# Shaping a minibinder against a bacterial DUF4303 protein

The target is a bacterial protein containing a DUF4303 domain, and the sequence here may cover just one domain of it. The binding site is mostly loops, with help from a strand and some helical surface, and it mixes aromatic side chains with acidic ones.

Target sequence: MKMDGLRMEFADFEQKLKENLAELVGQVLQAEAHVTYIGFVTTDDFYGAFVTYNQVGEENIWEHFEWKKGLSPDFLYQPLVDVVEKNEKINFMEPSKEKWQFAETLIEVFREQLQQLPDAIFTRPGYDRNELIFFMTVSDGDYMDEMMIESVERFNSKKAISRCLGTGWKNFKTREQLPSCLFFCLF

The starting binder has 64 residues, forming two helices joined by a loop: SKEELEEILEELKEIKEELKEELEEFFEETKKGKEFDPDKFIDITSAIARTQDGIQEVERLLAQ

Co-folded model of the target and the binder:
Amino acid sequence: MKMDGLRMEFADFEQKLKENLAELVGQVLQAEAHVTYIGFVTTDDFYGAFVTYNQVGEENIWEHFEWKKGLSPDFLYQPLVDVVEKNEKINFMEPSKEKWQFAETLIEVFREQLQQLPDAIFTRPGYDRNELIFFMTVSDGDYMDEMMIESVERFNSKKAISRCLGTGWKNFKTREQLPSCLFFCLF
Amino acid sequence: SKEELEEILEELKEIKEELKEELEEFFEETKKGKEFDPDKFIDITSAIARTQDGIQEVERLLAQ
């Protein structure tokens, strides 16, 4: 599938994000006094997503599966499932170029909508966006680390990354995965 | 047989609907402040996905 064609199949999902993402992020930022990390986590076959979040203190976003705070809004389920079901020719159970292209497109859709969030969502509850980290990954399965790395770098300012993630993040990137190198060898 | 495949298809669709109701209950519980359980989300959505895979395979066989 061509990237442009695939991107257009996300149009309905993108519209749902545009309509609902601001309220969702606002709910997270008001639910806790000191949220630092907000993750959008999908399944190995992209069959829906949920939001998990955590406060300053224990900041290992690569261990988000241990976090106990989250939301599962229905606009992250059915509209995403609809995109997956339109792409039945992609075998989501195995790593592939097409599966990775799907993951990258999903990240780009989120990146565009996150960049358009009104400043008031952050400033009203007293947050500085440069002290927040957004990320996207799969809960378990193919491309978990690659999606994490790409989404952190594409969703957040270098200032936020430096302030919030520090040396642990640098060690994680170096030790676990180089995004293009390992995937290229596998394909 | 075609009749057997159609019965299987209907059973799979009923299972999918029951799982979707379970997922809706999960969404409502989370809204009410129950501690979020990502493993339960994954278990329910994975079951729906596998049921959908079965539906698609039976539909493919019926189309032959």

All structures here are computed, as is every verdict on whether an edit strengthens, weakens or maintains binding; nothing is measured. Each round edits the template, meaning the best design up to that point.

## Helix 1 and the surface around target Tyr77

Round 1 makes p.Leu23Tyr/p.Arg50Lys, and the pair is expected to help. On helix 1, Tyr23 lies against target Tyr77 as the leucine did, now offering a ring to a ring. On helix 2, Lys50 gives up the arginine's salt bridge to target Asp45 and rests on target Met93. Elsewhere, binder Lys16 gains a salt bridge to target Glu85, while binder Gln56 loses its hydrogen bond to target Glu88. Neither edit can be credited alone, and both enter the template.

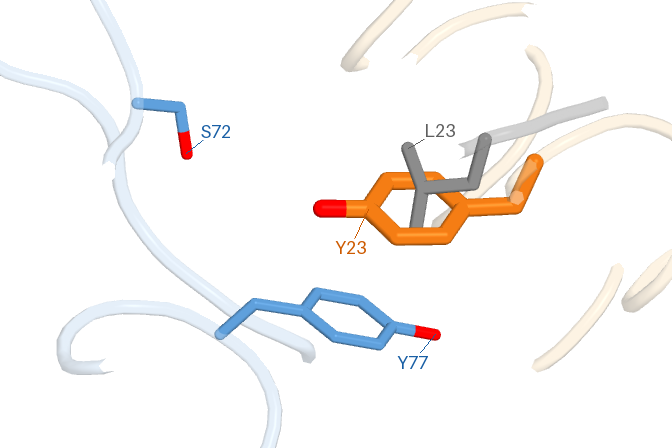
The p.Leu23Tyr edit beside target Ser72 and Tyr77, with the old side chain in gray, the new one in orange and target residues in blue. Here and below, any dashes link polar atoms that lie close in one sampled model; the text follows the consensus of the predictions, so the two can differ.

Round 2, p.Phe27Tyr/p.Pro38Ser, is expected to make no real difference. Tyr27 keeps the phenylalanine's contact with target Asp74 and adds target Pro73. Ser38, at the start of helix 2, touches target Phe50 as the proline did. Both swaps roughly preserve size, which may explain the tolerance. The template stands.

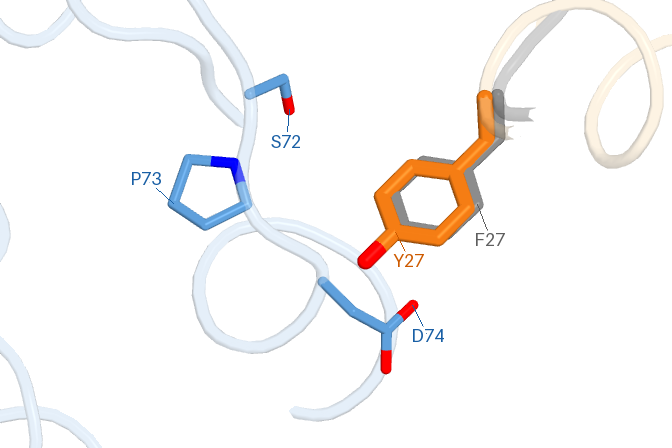
Binder position 27 with p.Phe27Tyr, near target Ser72, Pro73 and Asp74.

In round 3, p.Glu35Met/p.Ile42Thr is expected to hurt badly and is dropped. Position 35, in the binder's loop, only grazes target Lys68 with either side chain. Ile42 on helix 2 sits snugly against target Thr43, Phe50 and Ser139, whereas the smaller, more polar threonine hardly reaches them. Lost hydrophobic packing at 42 is the likelier cause, though the edits are not separated.

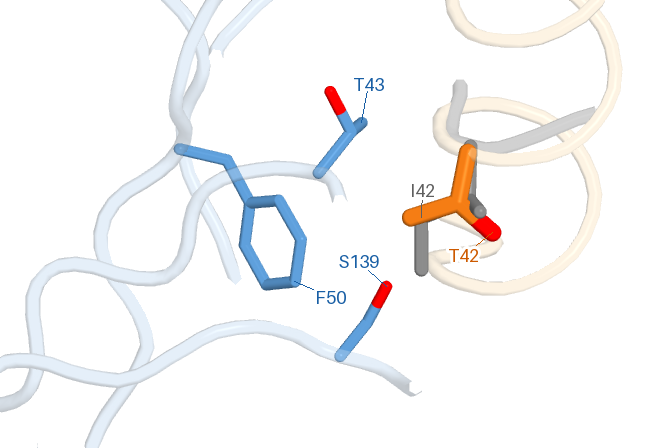
The p.Ile42Thr edit with target Thr43, Phe50 and Ser139.

Round 4 combines p.Phe27Pro/p.Thr45Ile/p.Ala49Gly, with binding expected to stay about level. Pro27 has no consistent target contact. On helix 2, Ile45 keeps the threonine's contact with target Tyr77 and adds target Thr43 and Gly48. Gly49 only brushes target Asp45 and Tyr47, which the alanine lay against. Binder Tyr23 gains a hydrogen bond to target Asp74, but the Lys16 salt bridge disappears. Gains and losses may cancel, and none of these edits is kept.

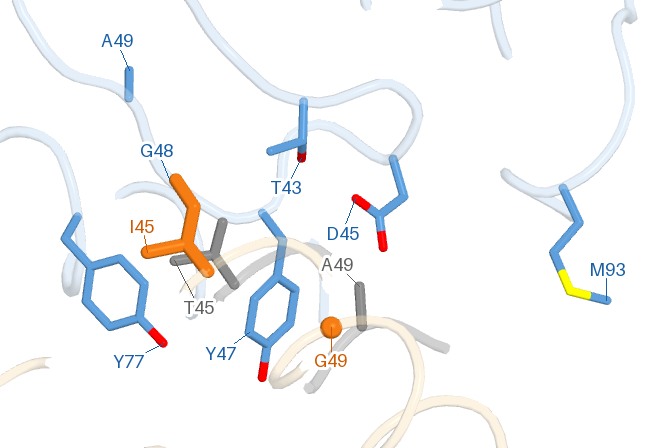
The p.Thr45Ile and p.Ala49Gly edits among target Thr43, Asp45, Tyr47, Gly48 and Tyr77.

Round 5 tries p.Phe27Met alone, which is expected to help. The phenylalanine leaned on target Asp74; the methionine settles against target Ser72, and binder Lys31 forms a salt bridge with Asp74. A flexible side chain plausibly keeps some packing while leaving the acid accessible to the lysine. That would fit tyrosine, which still leaned on Asp74, and proline, which made no lasting contact. Met27 joins the template.

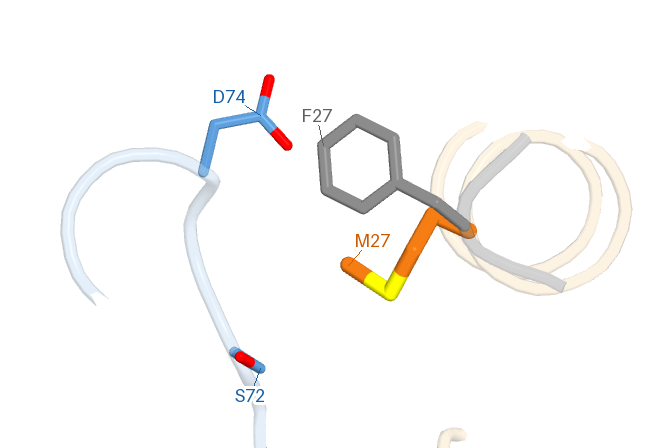
The p.Phe27Met edit next to target Ser72 and Asp74.

## Helix 2, the binder's loop and target residues 43 to 50

Round 6 brings p.Ser46Tyr/p.Ala49Lys and is expected to hurt a great deal. Ser46 only skimmed target Thr43 and Asp45, and the much larger tyrosine does no more than skim Asp45 and Met93. Lys49 keeps the alanine's contacts with target Asp45 and Tyr47 and extends to Val84, but forms no salt bridge. Binder Asp53 loses touch with target Met93. The extra bulk may stop helix 2 from seating closely, and the pair is discarded.

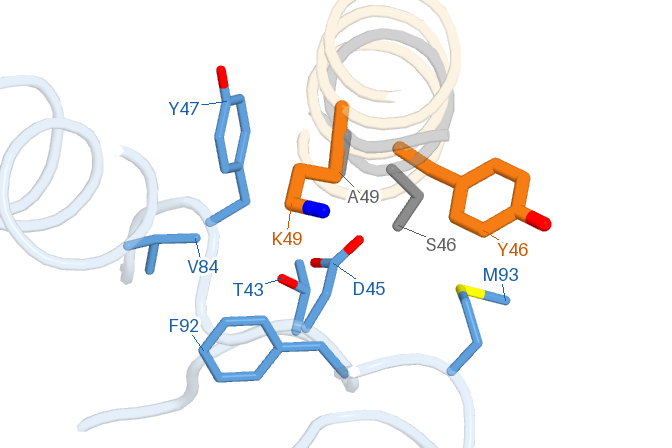
The p.Ser46Tyr and p.Ala49Lys edits near target Asp45, Tyr47, Val84 and Met93.

For round 7, p.Tyr23Asp/p.Ile42Val, the expectation is that it hurts severely. Asp23 hydrogen-bonds to target Tyr77 but no longer covers its ring, and it puts a negative charge near an acidic surface. Val42, one carbon shorter than isoleucine, retains target Ser139 but loses Phe50. Each edit removes packing against a target aromatic, so either could be responsible. The template is unchanged.

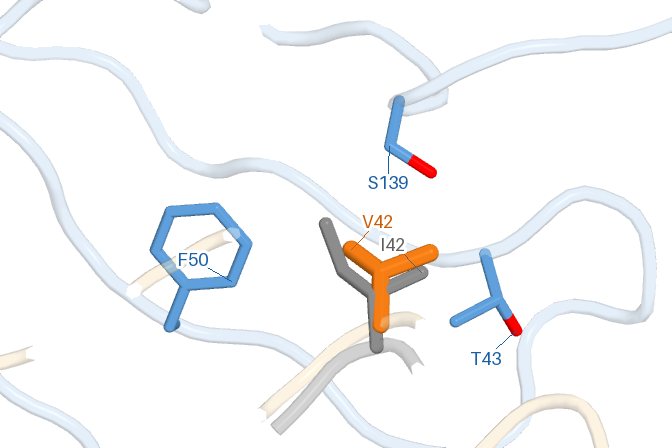
Binder position 42 with p.Ile42Val, facing target Thr43, Phe50 and Ser139.

Round 8's edits, p.Pro38Trp/p.Ala49Arg, are expected to hurt heavily and are left behind. Pro38 lay against target Phe50, and binder Ala49 against target Asp45 and Tyr47. The variant cannot be placed reliably on the target, so its contacts are unknown. Crowding is a reasonable guess, since both positions have so far tolerated only small residues.

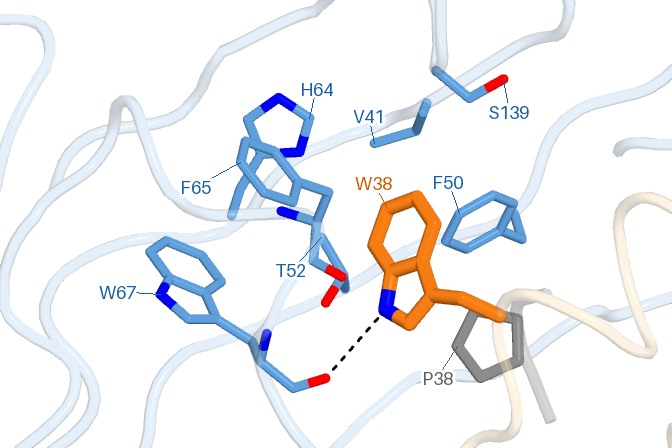
The p.Pro38Trp edit with target residues including Phe50, Phe65, Trp67 and Ser139.

With p.Phe36Tyr/p.Phe41Leu/p.Ile42Thr, round 9 is expected to hurt sharply. In the template, loop residue Phe36 covers target Phe50, Gly70, Leu71 and Ser72, while Phe41 meets target Gly48, Ala49, Phe50 and Ser72. Together with Ile42, they form a hydrophobic cluster around Phe50. The variant yields no trustworthy bound arrangement, perhaps because every edit makes that cluster smaller or more polar. It is not carried forward.

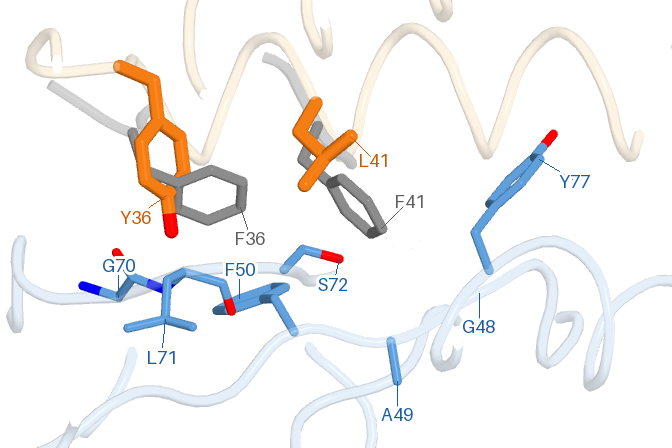
The p.Phe36Tyr and p.Phe41Leu edits, with the variant laid onto the earlier design's pose, near target Ala49, Phe50, Gly70, Leu71 and Ser72.

Round 10 introduces p.Phe41Tyr/p.Ala49Gly/p.Glu59Arg, a set expected to help. Tyr41 keeps the ring against target Ala49, Phe50 and Ser72, and adds hydrogen bonds to Ser72 and the backbone of target Ala49. Binder Gly49 makes only light contact with target Asp45 and Tyr47, yet the backbone of neighbouring Lys50 now hydrogen-bonds to Asp45, suggesting a closer approach. Near the end of helix 2, Glu59 had no lasting partner, whereas Arg59 forms a salt bridge with target Glu88. This round cannot apportion the gain, and all three edits go into the template.

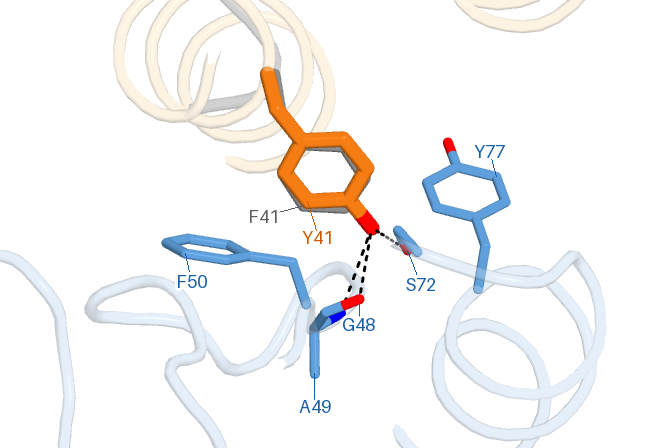
The p.Phe41Tyr edit among target Gly48, Ala49, Phe50, Ser72 and Tyr77.

Next, round 11's p.Lys31Leu/p.Phe36Ile is expected to hurt by a wide margin. Leu31 cannot replace the lysine's salt bridge to target Asp74 and finds no regular partner. Ile36 touches the same target residues as the phenylalanine and even adds a backbone hydrogen bond with target Gly70. The lost charge pair is the visible cost, though isoleucine may also fill the space less well than a ring. Both edits are dropped.

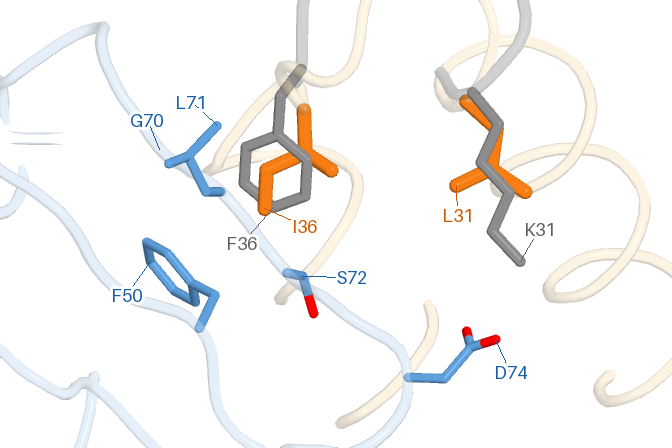
The p.Lys31Leu and p.Phe36Ile edits with target Phe50, Gly70, Leu71, Ser72 and Asp74.

## Around target Glu88 and the aromatic patches

Round 12 pairs p.Ile48Leu/p.Gln56Ala on helix 2 and is expected to help. Leu48 rests on target Tyr47 as the isoleucine did, and Ala56 meets target Glu88 as the glutamine did. The new contacts are nearby: binder Lys50 forms a salt bridge with target Asp45, and binder Gln52 hydrogen-bonds to Glu88. Leucine and alanine both favor helices, and the smaller residue at 56 may make room for Gln52. The template takes both.

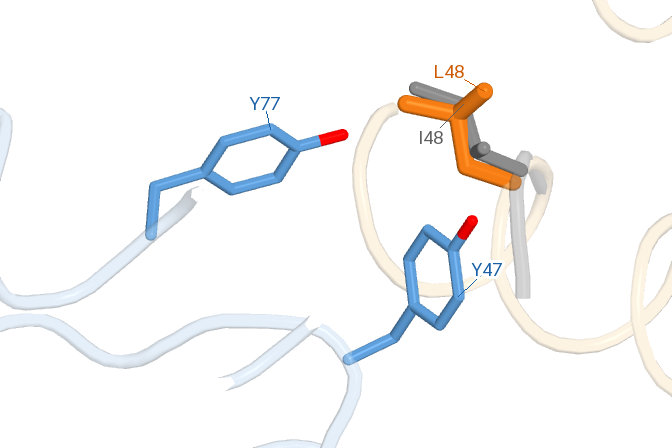
The p.Ile48Leu edit beside target Tyr47 and Tyr77.

Little change is expected from round 13's p.Tyr23Phe. The ring still lies against target Tyr77, although binder Tyr41 loses its hydrogen bond to target Ser72. The hydroxyl at 23 therefore looks dispensable, which fits a mainly hydrophobic role there. The template keeps Tyr23.

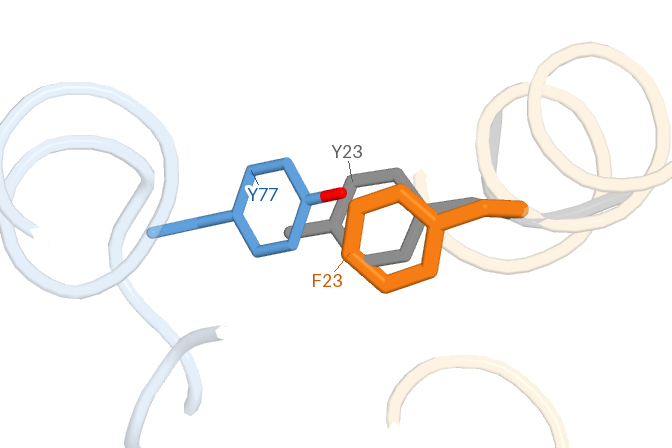
Binder position 23 with p.Tyr23Phe, against target Tyr77.

Round 14, p.Arg60Phe, is expected neither to help nor to hurt. Arg60 hydrogen-bonded to the backbone of target Glu88, while the phenylalanine makes no persistent contact, and binder Asp53 slips away from target Asp45. A hydrogen bond at this exposed edge probably contributes little. Arg60 stays.

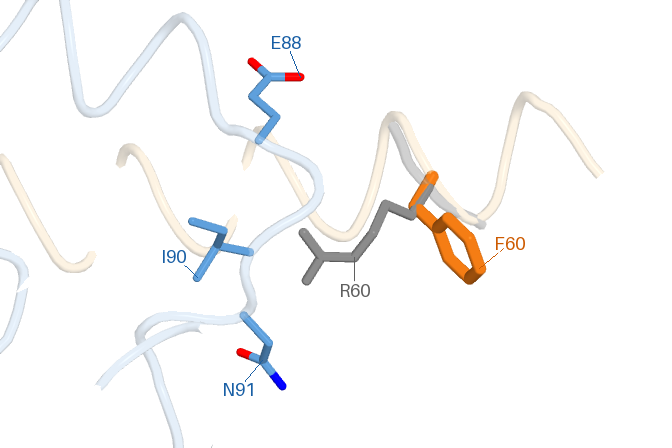
The p.Arg60Phe edit near target Glu88, Ile90 and Asn91.

In round 15, p.Tyr41Phe/p.Ala56Ser is expected to leave binding much as it is. Phe41 loses the tyrosine's hydrogen bonds but keeps its packing with target Ala49, Phe50 and Ser72. Ser56 touches target Glu88 as the alanine did, though binder Gln52 no longer hydrogen-bonds to it. This suggests that the ring matters more than the hydroxyl at 41, and that round 10's gain may owe more to Gly49 or Arg59. Neither edit is adopted.

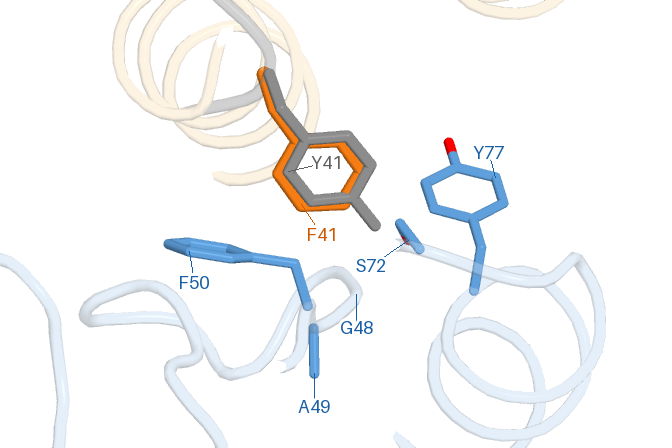
The p.Tyr41Phe edit with target Gly48, Ala49, Phe50, Ser72 and Tyr77.

Round 16 tests p.Pro38Ser by itself, and binding is expected to hold steady. Serine stays against target Phe50 but loses the proline's contact with target Trp67. As in round 2, a small residue seems sufficient here. The template retains Pro38.

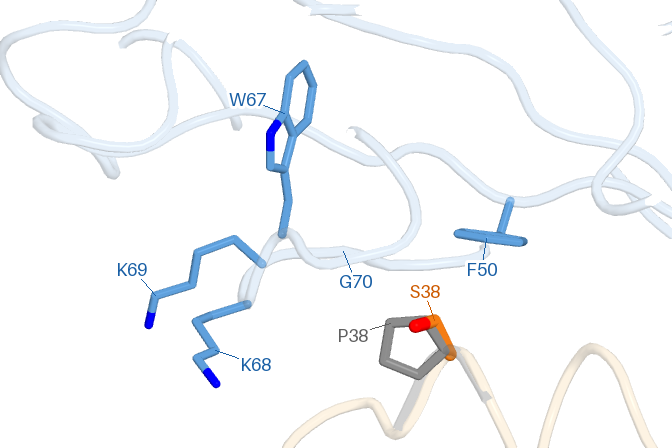
The p.Pro38Ser edit near target Phe50, Trp67, Lys68, Lys69 and Gly70.

## The whole interface

The best design is the template from round 12, carrying p.Leu23Tyr/p.Phe27Met/p.Phe41Tyr/p.Ile48Leu/p.Ala49Gly/p.Arg50Lys/p.Gln56Ala/p.Glu59Arg. It is predicted to bind far better than the starting design, and its interface is modelled with confidence.

Final sequence: SKEELEEILEELKEIKEELKEEYEEFMEETKKGKEFDPDKYIDITSALGKTQDGIAEVRRLLAQ

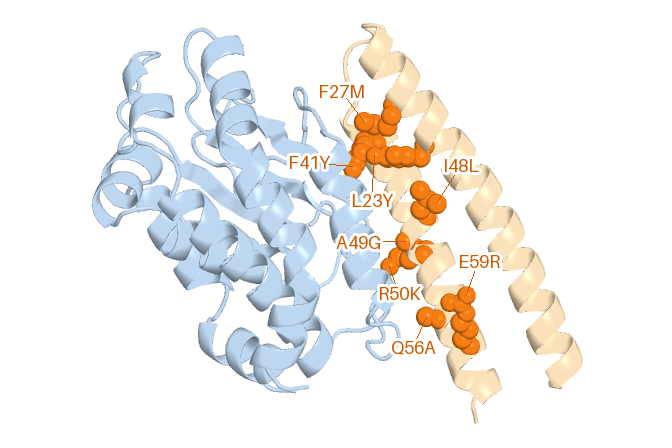
The whole final complex, with the target in pale blue, the binder in pale orange and side chains that differ from the start as orange spheres.

The predictions favor a hydrophobic cluster around target Phe50, made of binder Phe36, an aromatic ring at 41 and Ile42, with proline or serine at 38. They also favor tyrosine or phenylalanine at binder 23 against target Tyr77, flexible Met27 by target Ser72, and Leu48 against target Tyr47. Small residues suit binder positions 49 and 56, where helix 2 runs close to the target.

Around that core, the favored design meets the target's acids with positive charges: binder Lys16 with Glu85, Lys31 with Asp74, Lys50 with Asp44 and Asp45, and Arg59 with Glu88. The hydroxyls at binder 23 and 41 and the arginine at 60 appear optional.

The predictions argue against shrinking binder Ile42, replacing Phe36 or Lys31, putting an acid at 23, and adding bulk at 38, 46 or 49. Each of those edits comes paired with at least one other, so the cautions are firmest where the pattern repeats, at positions 42 and 49.